Designing a minibinder against dimethylsulfoniopropionate lyase

Our target is dimethylsulfoniopropionate lyase from Alphaproteobacteria, an enzyme that cleaves a marine sulfur compound to release dimethyl sulfide. The site is a stretch of strands and adjoining loops, largely nonpolar, with an arginine and a glutamate to one side.

The target sequence: MEMSEATGWSGARAARGFSVDAASLPLEGGVDPDFGTVRWRTLVSSDRTPSEALTLGLAEFAPRGTLLPHRHGPAEFYLGLDGAGIVTIDGVPHPIGPGIAVFIPSEAEHGVVAGAEGLRFAYGFPTARFAEVDYRFSQAG

The starting binder, 86 residues long: SNNRKYKHTEEEKKLAKKRFLELMKYIKDVYNGYDFTESQKKILRVLAALAREDYRAFKKGKVSLKGFLEELQLIKYGTDNLVAQQ

Predicted structure:
């Protein structure tokens, strides 16, 4: 997918705005045990869509699903959409659910455990594409 | 899904119920014991909802006793964190 080059340079100059339906996008993840069980859809990322400086994804967790502890350079936000869960940041648990935002500072170790009825949240970075984010997993075992 | 994975003993059911009721009382006492903002109150309601979801899943045999108790402890620590911010 090469939509980002319609406006010119890396980081894509402002292309036209767009809408995208998450349900129409591929559900990815769930194959690398380092991540845990989480799956996701990519809504905005310059390798797939126009973007100059922002990414947007939708994380989907089955009941009691996980995103294992990890860290990365860019700060990150989550916004709860459905279900509920706990985001642990530097060892401190913070709940997430519909309309609850969670802020994750640069380099903070964090992980997620979904509740018994699953969890969906939006997430994003101040980067043009997800490939710029270097996920470093804590690997407890 | 109707995936029942665990058949709990009567002793396990008794412990789970005790720990669940203790946590719910704690969350209620915290909710009523501080002058929280509406945002903080919503956060407490989510913690309570997570505990109730987990207990229902335990009763349906969808989570082990160990997993259930670990989740309750995480919920308690989340509640403790909110109290510590007062």
């Amino acid at each position: 997918m090469e939509m980002s080059e319609a406006t010119g340079w890396s980081g894509a100059r402002a292309a036209r705005g767009f809408s995208v339906d998450a349900a129409s996008l591929p559900l990815e993840g769930g194959v690398d045990p380092d991540f845990g069980t989480v799956r996701w859809r990519t809504l905005v990322s310059s390798d797939r869509t126009p973007s100059e400086a922002l990414t947007l994804g939708l994380a989907e967790f089955a009941p009691r699903g996980t995103l294992l502890p990890h860290r990365h350079g860019p700060a990150e936000f989550y916004l709860g959409l459905d279900g509920a869960g706990i985001v642990t940041i530097d060892g401190v648990p913070h709940p997430i659910g519909p309309g609850i935002a969670v802020f994750i500072p640069s380099e903070a170790e964090h992980g997620v455990v979904a509740g018994a009825e699953g969890l969906r949240f939006a997430y994003g970075f101040p980067t043009a594409r997800f490939a710029e984010v270097d996920y470093r997993f804590s690997q407890a075992g | 899904s109707n995936n029942r994975k665990y058949k709990h003993t009567e002793e396990e059911k008794k412990l789970a119920k005790k720990r669940f009721l203790e946590l719910m009382k704690y969350i209620k006492d915290v909710y009523n014991g501080y002058d929280f903002t509406e945002s903080q109150k919503k956060i407490l309601r989510v913690l309570a909802a997570l505990a109730r979801e987990d207990y229902r899943a335990f009763k349906k045999g969808k989570v082990s006793l160990k997993g259930f108790l670990e989740e309750l402890q995480l919920i308690k620590y989340g509640t403790d964190n909110l109290v510590a911010q007062q």

At the outset, the binder's second helix lays I43, V46 and L47 against target P95, and L50 against target A84, G85 and I86. Further along, its D54 and R56 form salt bridges with target R64 and E117, respectively. The third helix reaches target I86, V92 and P93.

All the structures here are computed, and every effect comes from comparing predicted interfaces rather than from measurement. Each mutant is built on the best design so far, which we call the reference, and is judged against it.

1. We begin with E71F, which brings a large predicted gain. The glutamate, on the binder's third helix, only grazes target R64 and V113, whereas phenylalanine settles against both and also reaches I86 and G115. The ring probably covers nonpolar surface that a carboxylate suits poorly. The gain comes even though binder E53 loses its hydrogen bond to the backbone of target A116, and binder R56 its salt bridge. This mutant becomes the reference.

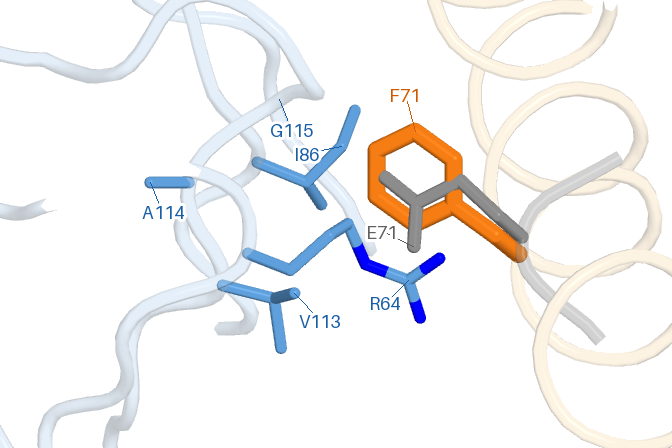
E71F beside target R64, I86, V113, A114 and G115, with the old side chain in gray, the new one in orange and target residues in blue. In every panel, a dashed line is a polar contact in that particular model; the text follows the consensus of the predictions, so the two can differ.

2. With F71S, predicted affinity falls sharply. The phenylalanine rests on target R64, I86, V113 and G115, but with serine the binder cannot be placed reliably, so there are no new contacts to read. Presumably a small polar group cannot stand in for the ring.

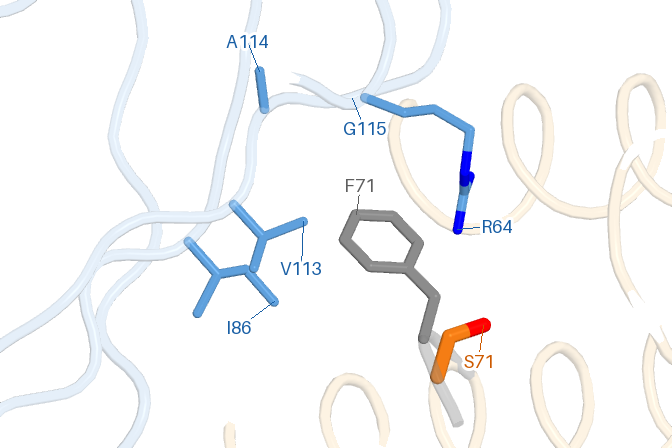
F71S with target R64, I86, V113, A114 and G115.

3. G67W is disfavored by the calculation. This third-helix glycine makes a backbone hydrogen bond to target R64. Tryptophan leans on that arginine instead, and the bond disappears, as do the arginine's salt bridge with binder D54 and its contact with binder F71. The added bulk seems to displace the arginine from its partners.

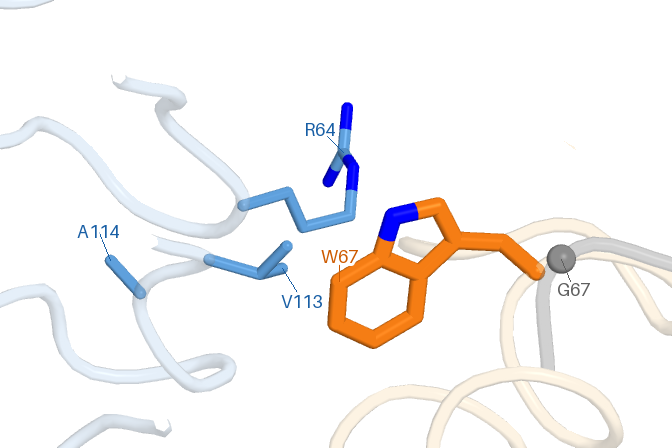
G67W near target R64, V113 and A114.

4. Next is V63M, and predicted binding is much weaker. The valine, in a binder loop, just brushes target R64. Methionine makes fuller contact, and binder D54 gains a hydrogen bond to the backbone of target A116, but binder G67 loses its bond to the arginine. Crowding may again be responsible, though the contacts hardly explain so large a loss.

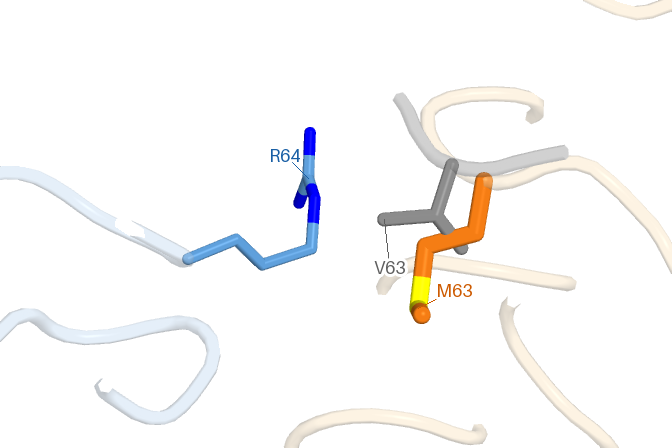
V63M next to target R64.

5. For I43Q+Y77R, predicted affinity rises. On the second helix, glutamine lies against target P95 just as isoleucine does. On the third, arginine keeps the tyrosine's contact with target P93 and adds a hydrogen bond to the backbone of G91, while binder L74 picks up target P93. A long side chain with a donor at its tip plausibly suits that exposed backbone, but neither swap can be credited alone. Both go into the new reference.

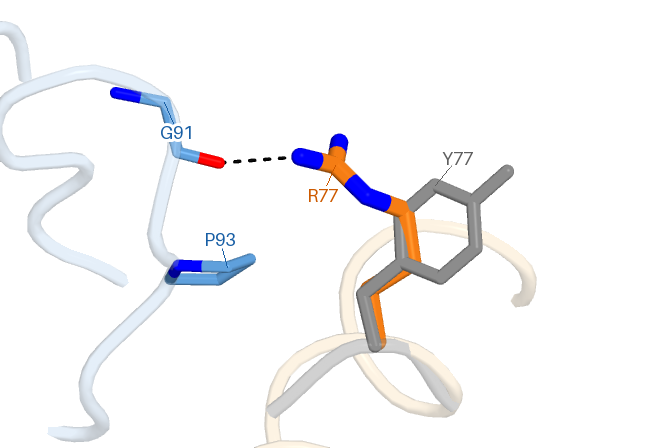
Y77R with target G91 and P93.

6. T79V leaves predicted binding about the same. Neither threonine nor valine at this third-helix position keeps in touch with the target. Elsewhere, target I86 gains a contact with binder L47 and loses one with binder F71, with no evident net effect. We keep the threonine.

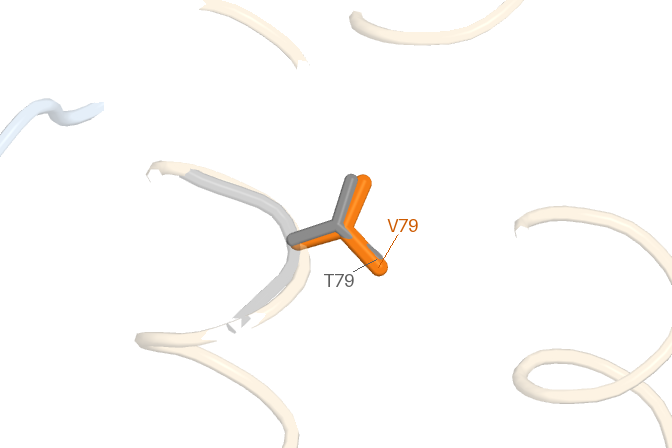
T79V, with no target residue near enough to be drawn.

7. Q43R+L74P gives a predicted loss. Arginine preserves the glutamine's contact with target P95. The leucine spans target I86 and P93, but proline reaches only P93, and binder D54 also stops packing against target R64. Since proline is short and tends to distort helices, it is the likelier cause, although the swaps are not tested separately.

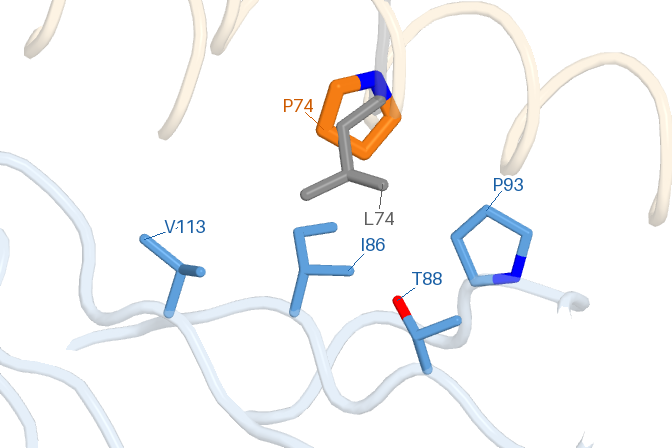
L74P among target I86, T88, P93 and V113.

8. With L74M+N81L, both on the third helix, predicted binding is weaker. Methionine retains target I86 but trades P93 for V113, while binder position 81 touches target V92 either way. The branched leucine at 74 may fit better than a flexible methionine, though the other swap could contribute.

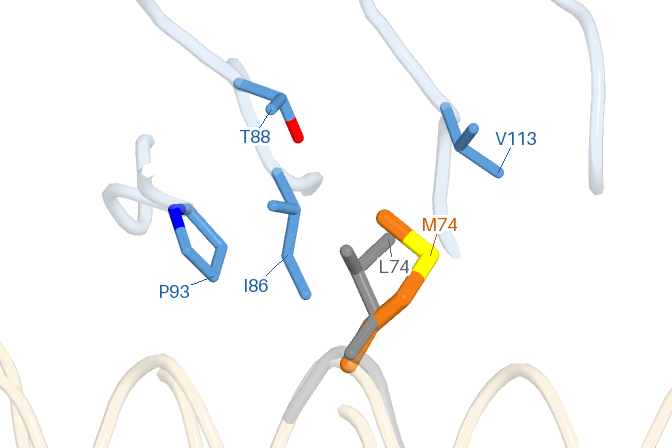
L74M among target I86, T88, P93 and V113.

9. D54P+F71L is strongly disfavored by the calculation. In the reference, both binder residues engage target R64, one by a salt bridge and the other with its ring. The mutant yields no trustworthy arrangement of the complex. It removes a charge, puts proline into the second helix and shrinks the side chain at 71, and any of these could matter.

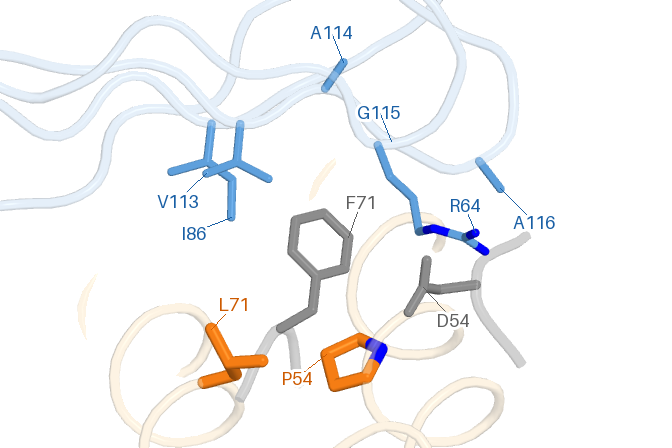
D54P+F71L with target R64, I86, V113, A114, G115 and A116.

10. R56K makes essentially no difference to predicted affinity. In the reference this second-helix arginine has no lasting partner on the target, and lysine finds none either. Binder E53 now sits close to the like charge of target E117, at no apparent cost. The reference stays as it is.

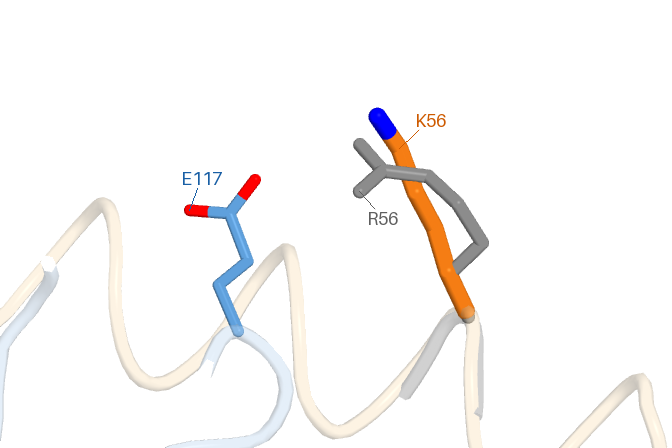
R56K near target E117.

11. Y31W+R77D comes out about level in the calculation. Position 31, on the binder's first helix, makes no steady contact before or after. Aspartate at 77 still touches target P93, but the hydrogen bond to target G91 is gone, and binder L74 lets go of P93. So that hydrogen bond looks dispensable, which cautions us against using it to explain mutant 5. Neither swap is kept.

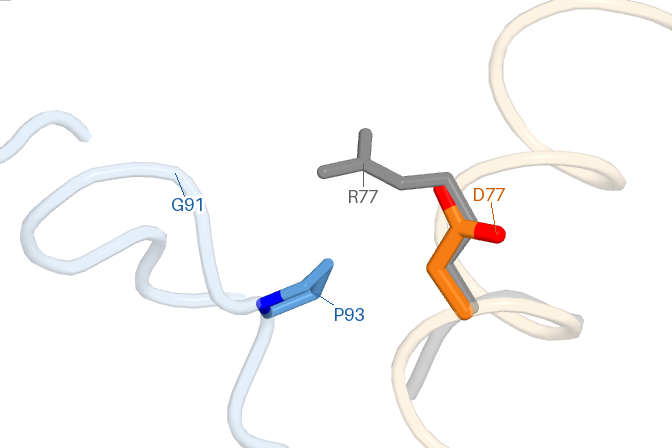
R77D with target G91 and P93.

12. Predicted affinity falls with D54S+F68V. Serine gives up the aspartate's salt bridge and packing with target R64 and merely skims target A116. Binder F71 also loses the arginine, although binder V63 moves against it. Position 68 has no stable target contact in either form, so the missing charge pair is the more direct explanation, but an effect on the binder's own fold remains possible.

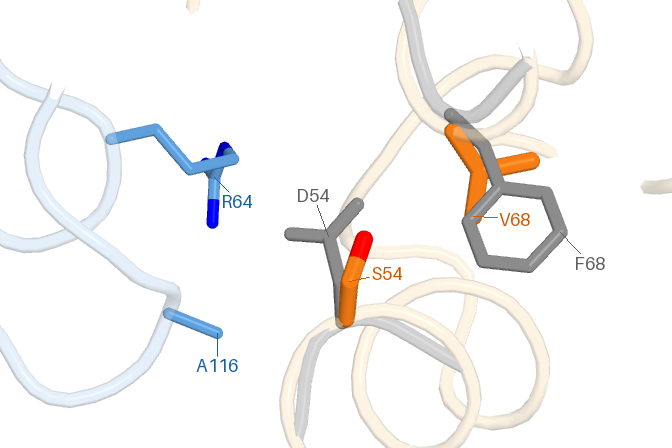
D54S+F68V with target R64 and A116.

13. E53D+E70K produces no clear predicted change. At binder position 53, aspartate rests on target E117 as glutamate does, now with the negative charges close together. Position 70, on the third helix, stays out of steady contact whichever charge it carries. We carry neither forward.

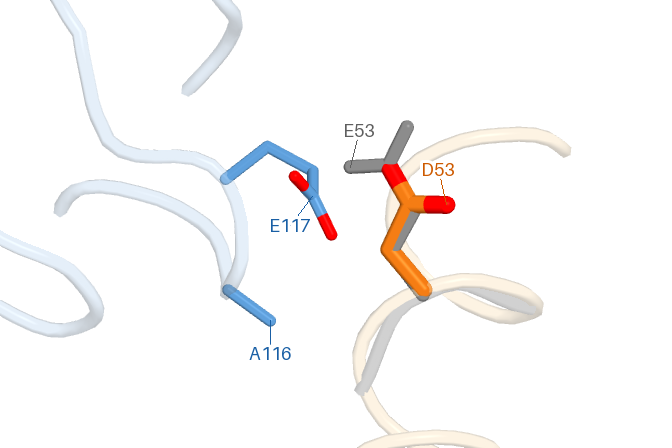
E53D beside target A116 and E117.

14. L47V+R77A brings a predicted loss. Valine still meets target P95 and alanine still meets target P93, but the hydrogen bond to target G91 goes. Binder F71 slips off target I86, while binder L74 gains target V113. Mutant 11 loses the same hydrogen bond without penalty, so thinner packing from the shorter side chains is a better guess, and we cannot say which swap matters more.

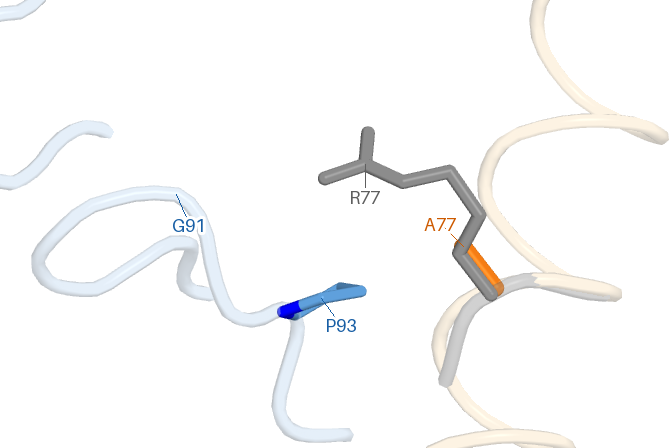
R77A with target G91 and P93.

15. With L50Y, the predicted loss is large. The leucine, on the second helix, fits over target A84, G85 and I86. Tyrosine keeps A84 but turns toward target P95 and I96, hydrogen bonding to the latter's backbone. Binder K42 loses its hold on target P98 and I100, and binder E53 leaves target E117. New contacts, including a salt bridge from binder K62 to that glutamate, do not compensate. The ring is probably too big for the leucine's place and shifts the binder.

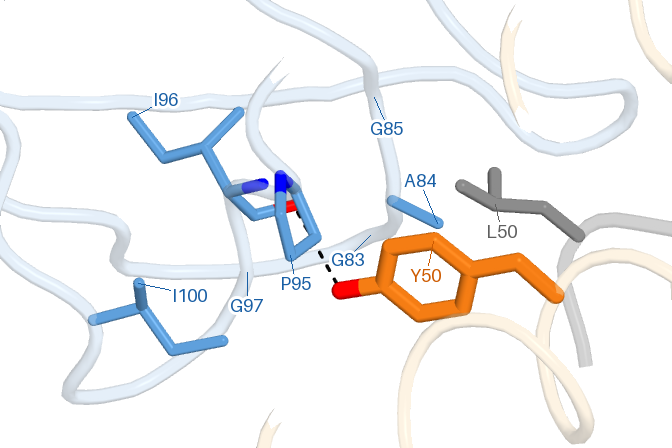
L50Y with target A84, G85, P95, I96 and their neighbors.

16. V46Y+L50I makes predicted binding far weaker. The valine sits on target P95, whereas tyrosine extends to target G97, P98 and I100 and hydrogen bonds to the P98 backbone. Isoleucine at 50 keeps target A84 and G85 but misses I86. Each swap gives up a nonpolar contact on the strands, and either or both may account for the drop.

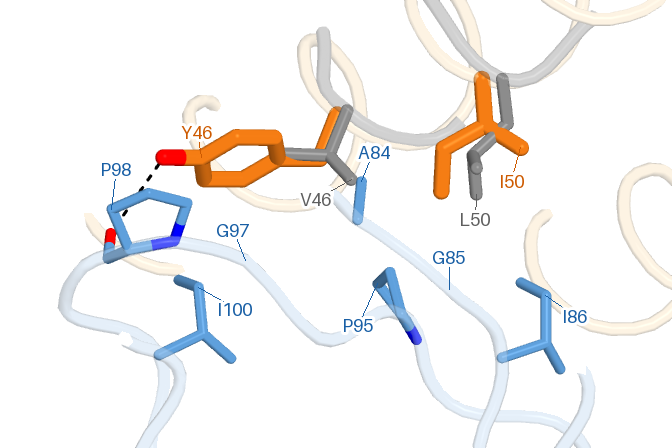
V46Y+L50I with target A84, G85, I86, P95, G97, P98 and I100.

17. After E53K, predicted affinity is about where it was. Lysine keeps the contact with target E117 and adds a salt bridge to it. Reversing the charge looks attractive on paper, but an ion pair exposed to water often contributes little, which may be the case here. The reference keeps its glutamate.

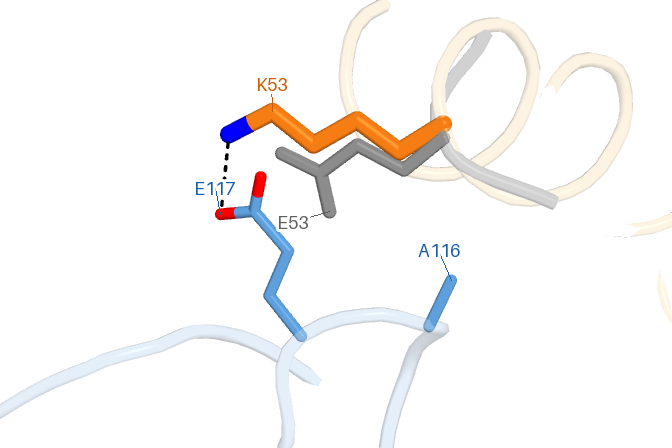
E53K beside target A116 and E117.

18. V46F is disfavored by the calculation. Like the tyrosine in mutant 16, phenylalanine leaves target P95 for G97, P98 and I100. This time the swap stands alone, so the loss belongs to binder position 46. A compact side chain seated on the proline seems to fit better than a ring that reaches past it.

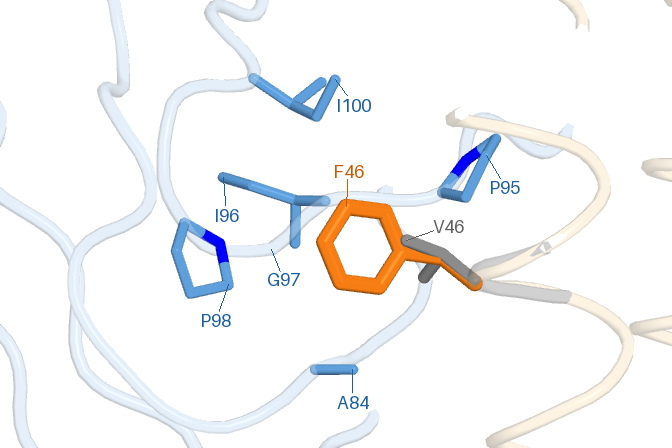
V46F with target A84, P95, I96, G97, P98 and I100.

19. E12D+E53D is roughly neutral in the calculation. Position 12, on the binder's first helix, has no consistent target contact with either acid. Aspartate at 53 again keeps the contact with target E117 and brings like charges close, with as little consequence as in mutant 13. The reference is unchanged.

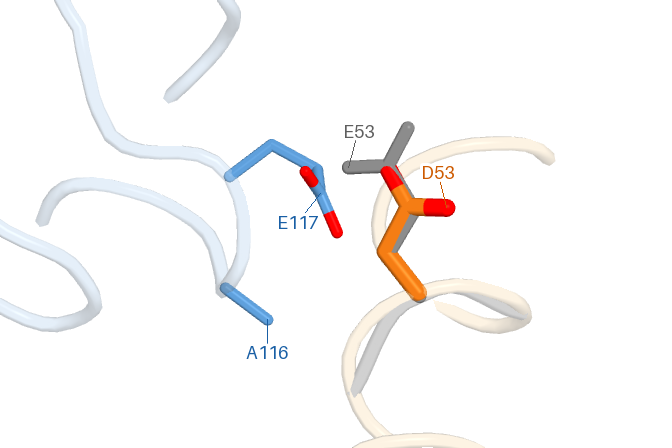
E53D with target A116 and E117.

The best design overall is therefore mutant 5, which carries I43Q+E71F+Y77R. Its predicted binding is much stronger than that of the starting binder, and its interface is modelled with confidence.

Its sequence: SNNRKYKHTEEEKKLAKKRFLELMKYIKDVYNGYDFTESQKKQLRVLAALAREDYRAFKKGKVSLKGFLEFLQLIKRGTDNLVAQQ

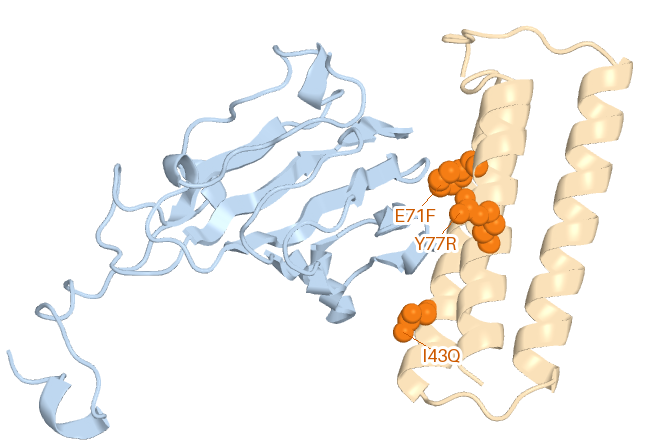
The whole final complex, with the target in pale blue, the binder in pale orange and the side chains that differ from the start as orange spheres.

So what does this target want from a binder? Most clearly, the predictions favor a large nonpolar ring at binder position 71, covering target R64, I86, V113 and G115. They also favor an undisturbed setting for that arginine, with aspartate at binder position 54 for the salt bridge, glycine at 67 to leave room for a backbone hydrogen bond, and a modest valine at 63.

Along the strands, the predictions favor aliphatic side chains of matching size: binder V46, and probably L47, on target P95; binder L50 on target A84, G85 and I86; and probably binder L74 on target I86 and P93. Binder K42 adds a hydrogen bond to the backbone of target P98, though it is never swapped. Glutamine at 43 and arginine at 77 are favored together, with their separate shares unresolved. Binder positions 12, 31, 53, 56, 70 and 79 appear tolerant of the swaps tried, and pairing a charge with target E117 brings no predicted benefit.

What the predictions advise against is a small polar or acidic residue at 71, added bulk at 63 or 67, aromatic rings at 46 or 50 and, less certainly, proline within the contacting helices. On this surface, a new hydrogen bond or salt bridge does not appear to repay the disruption of packing that already fits.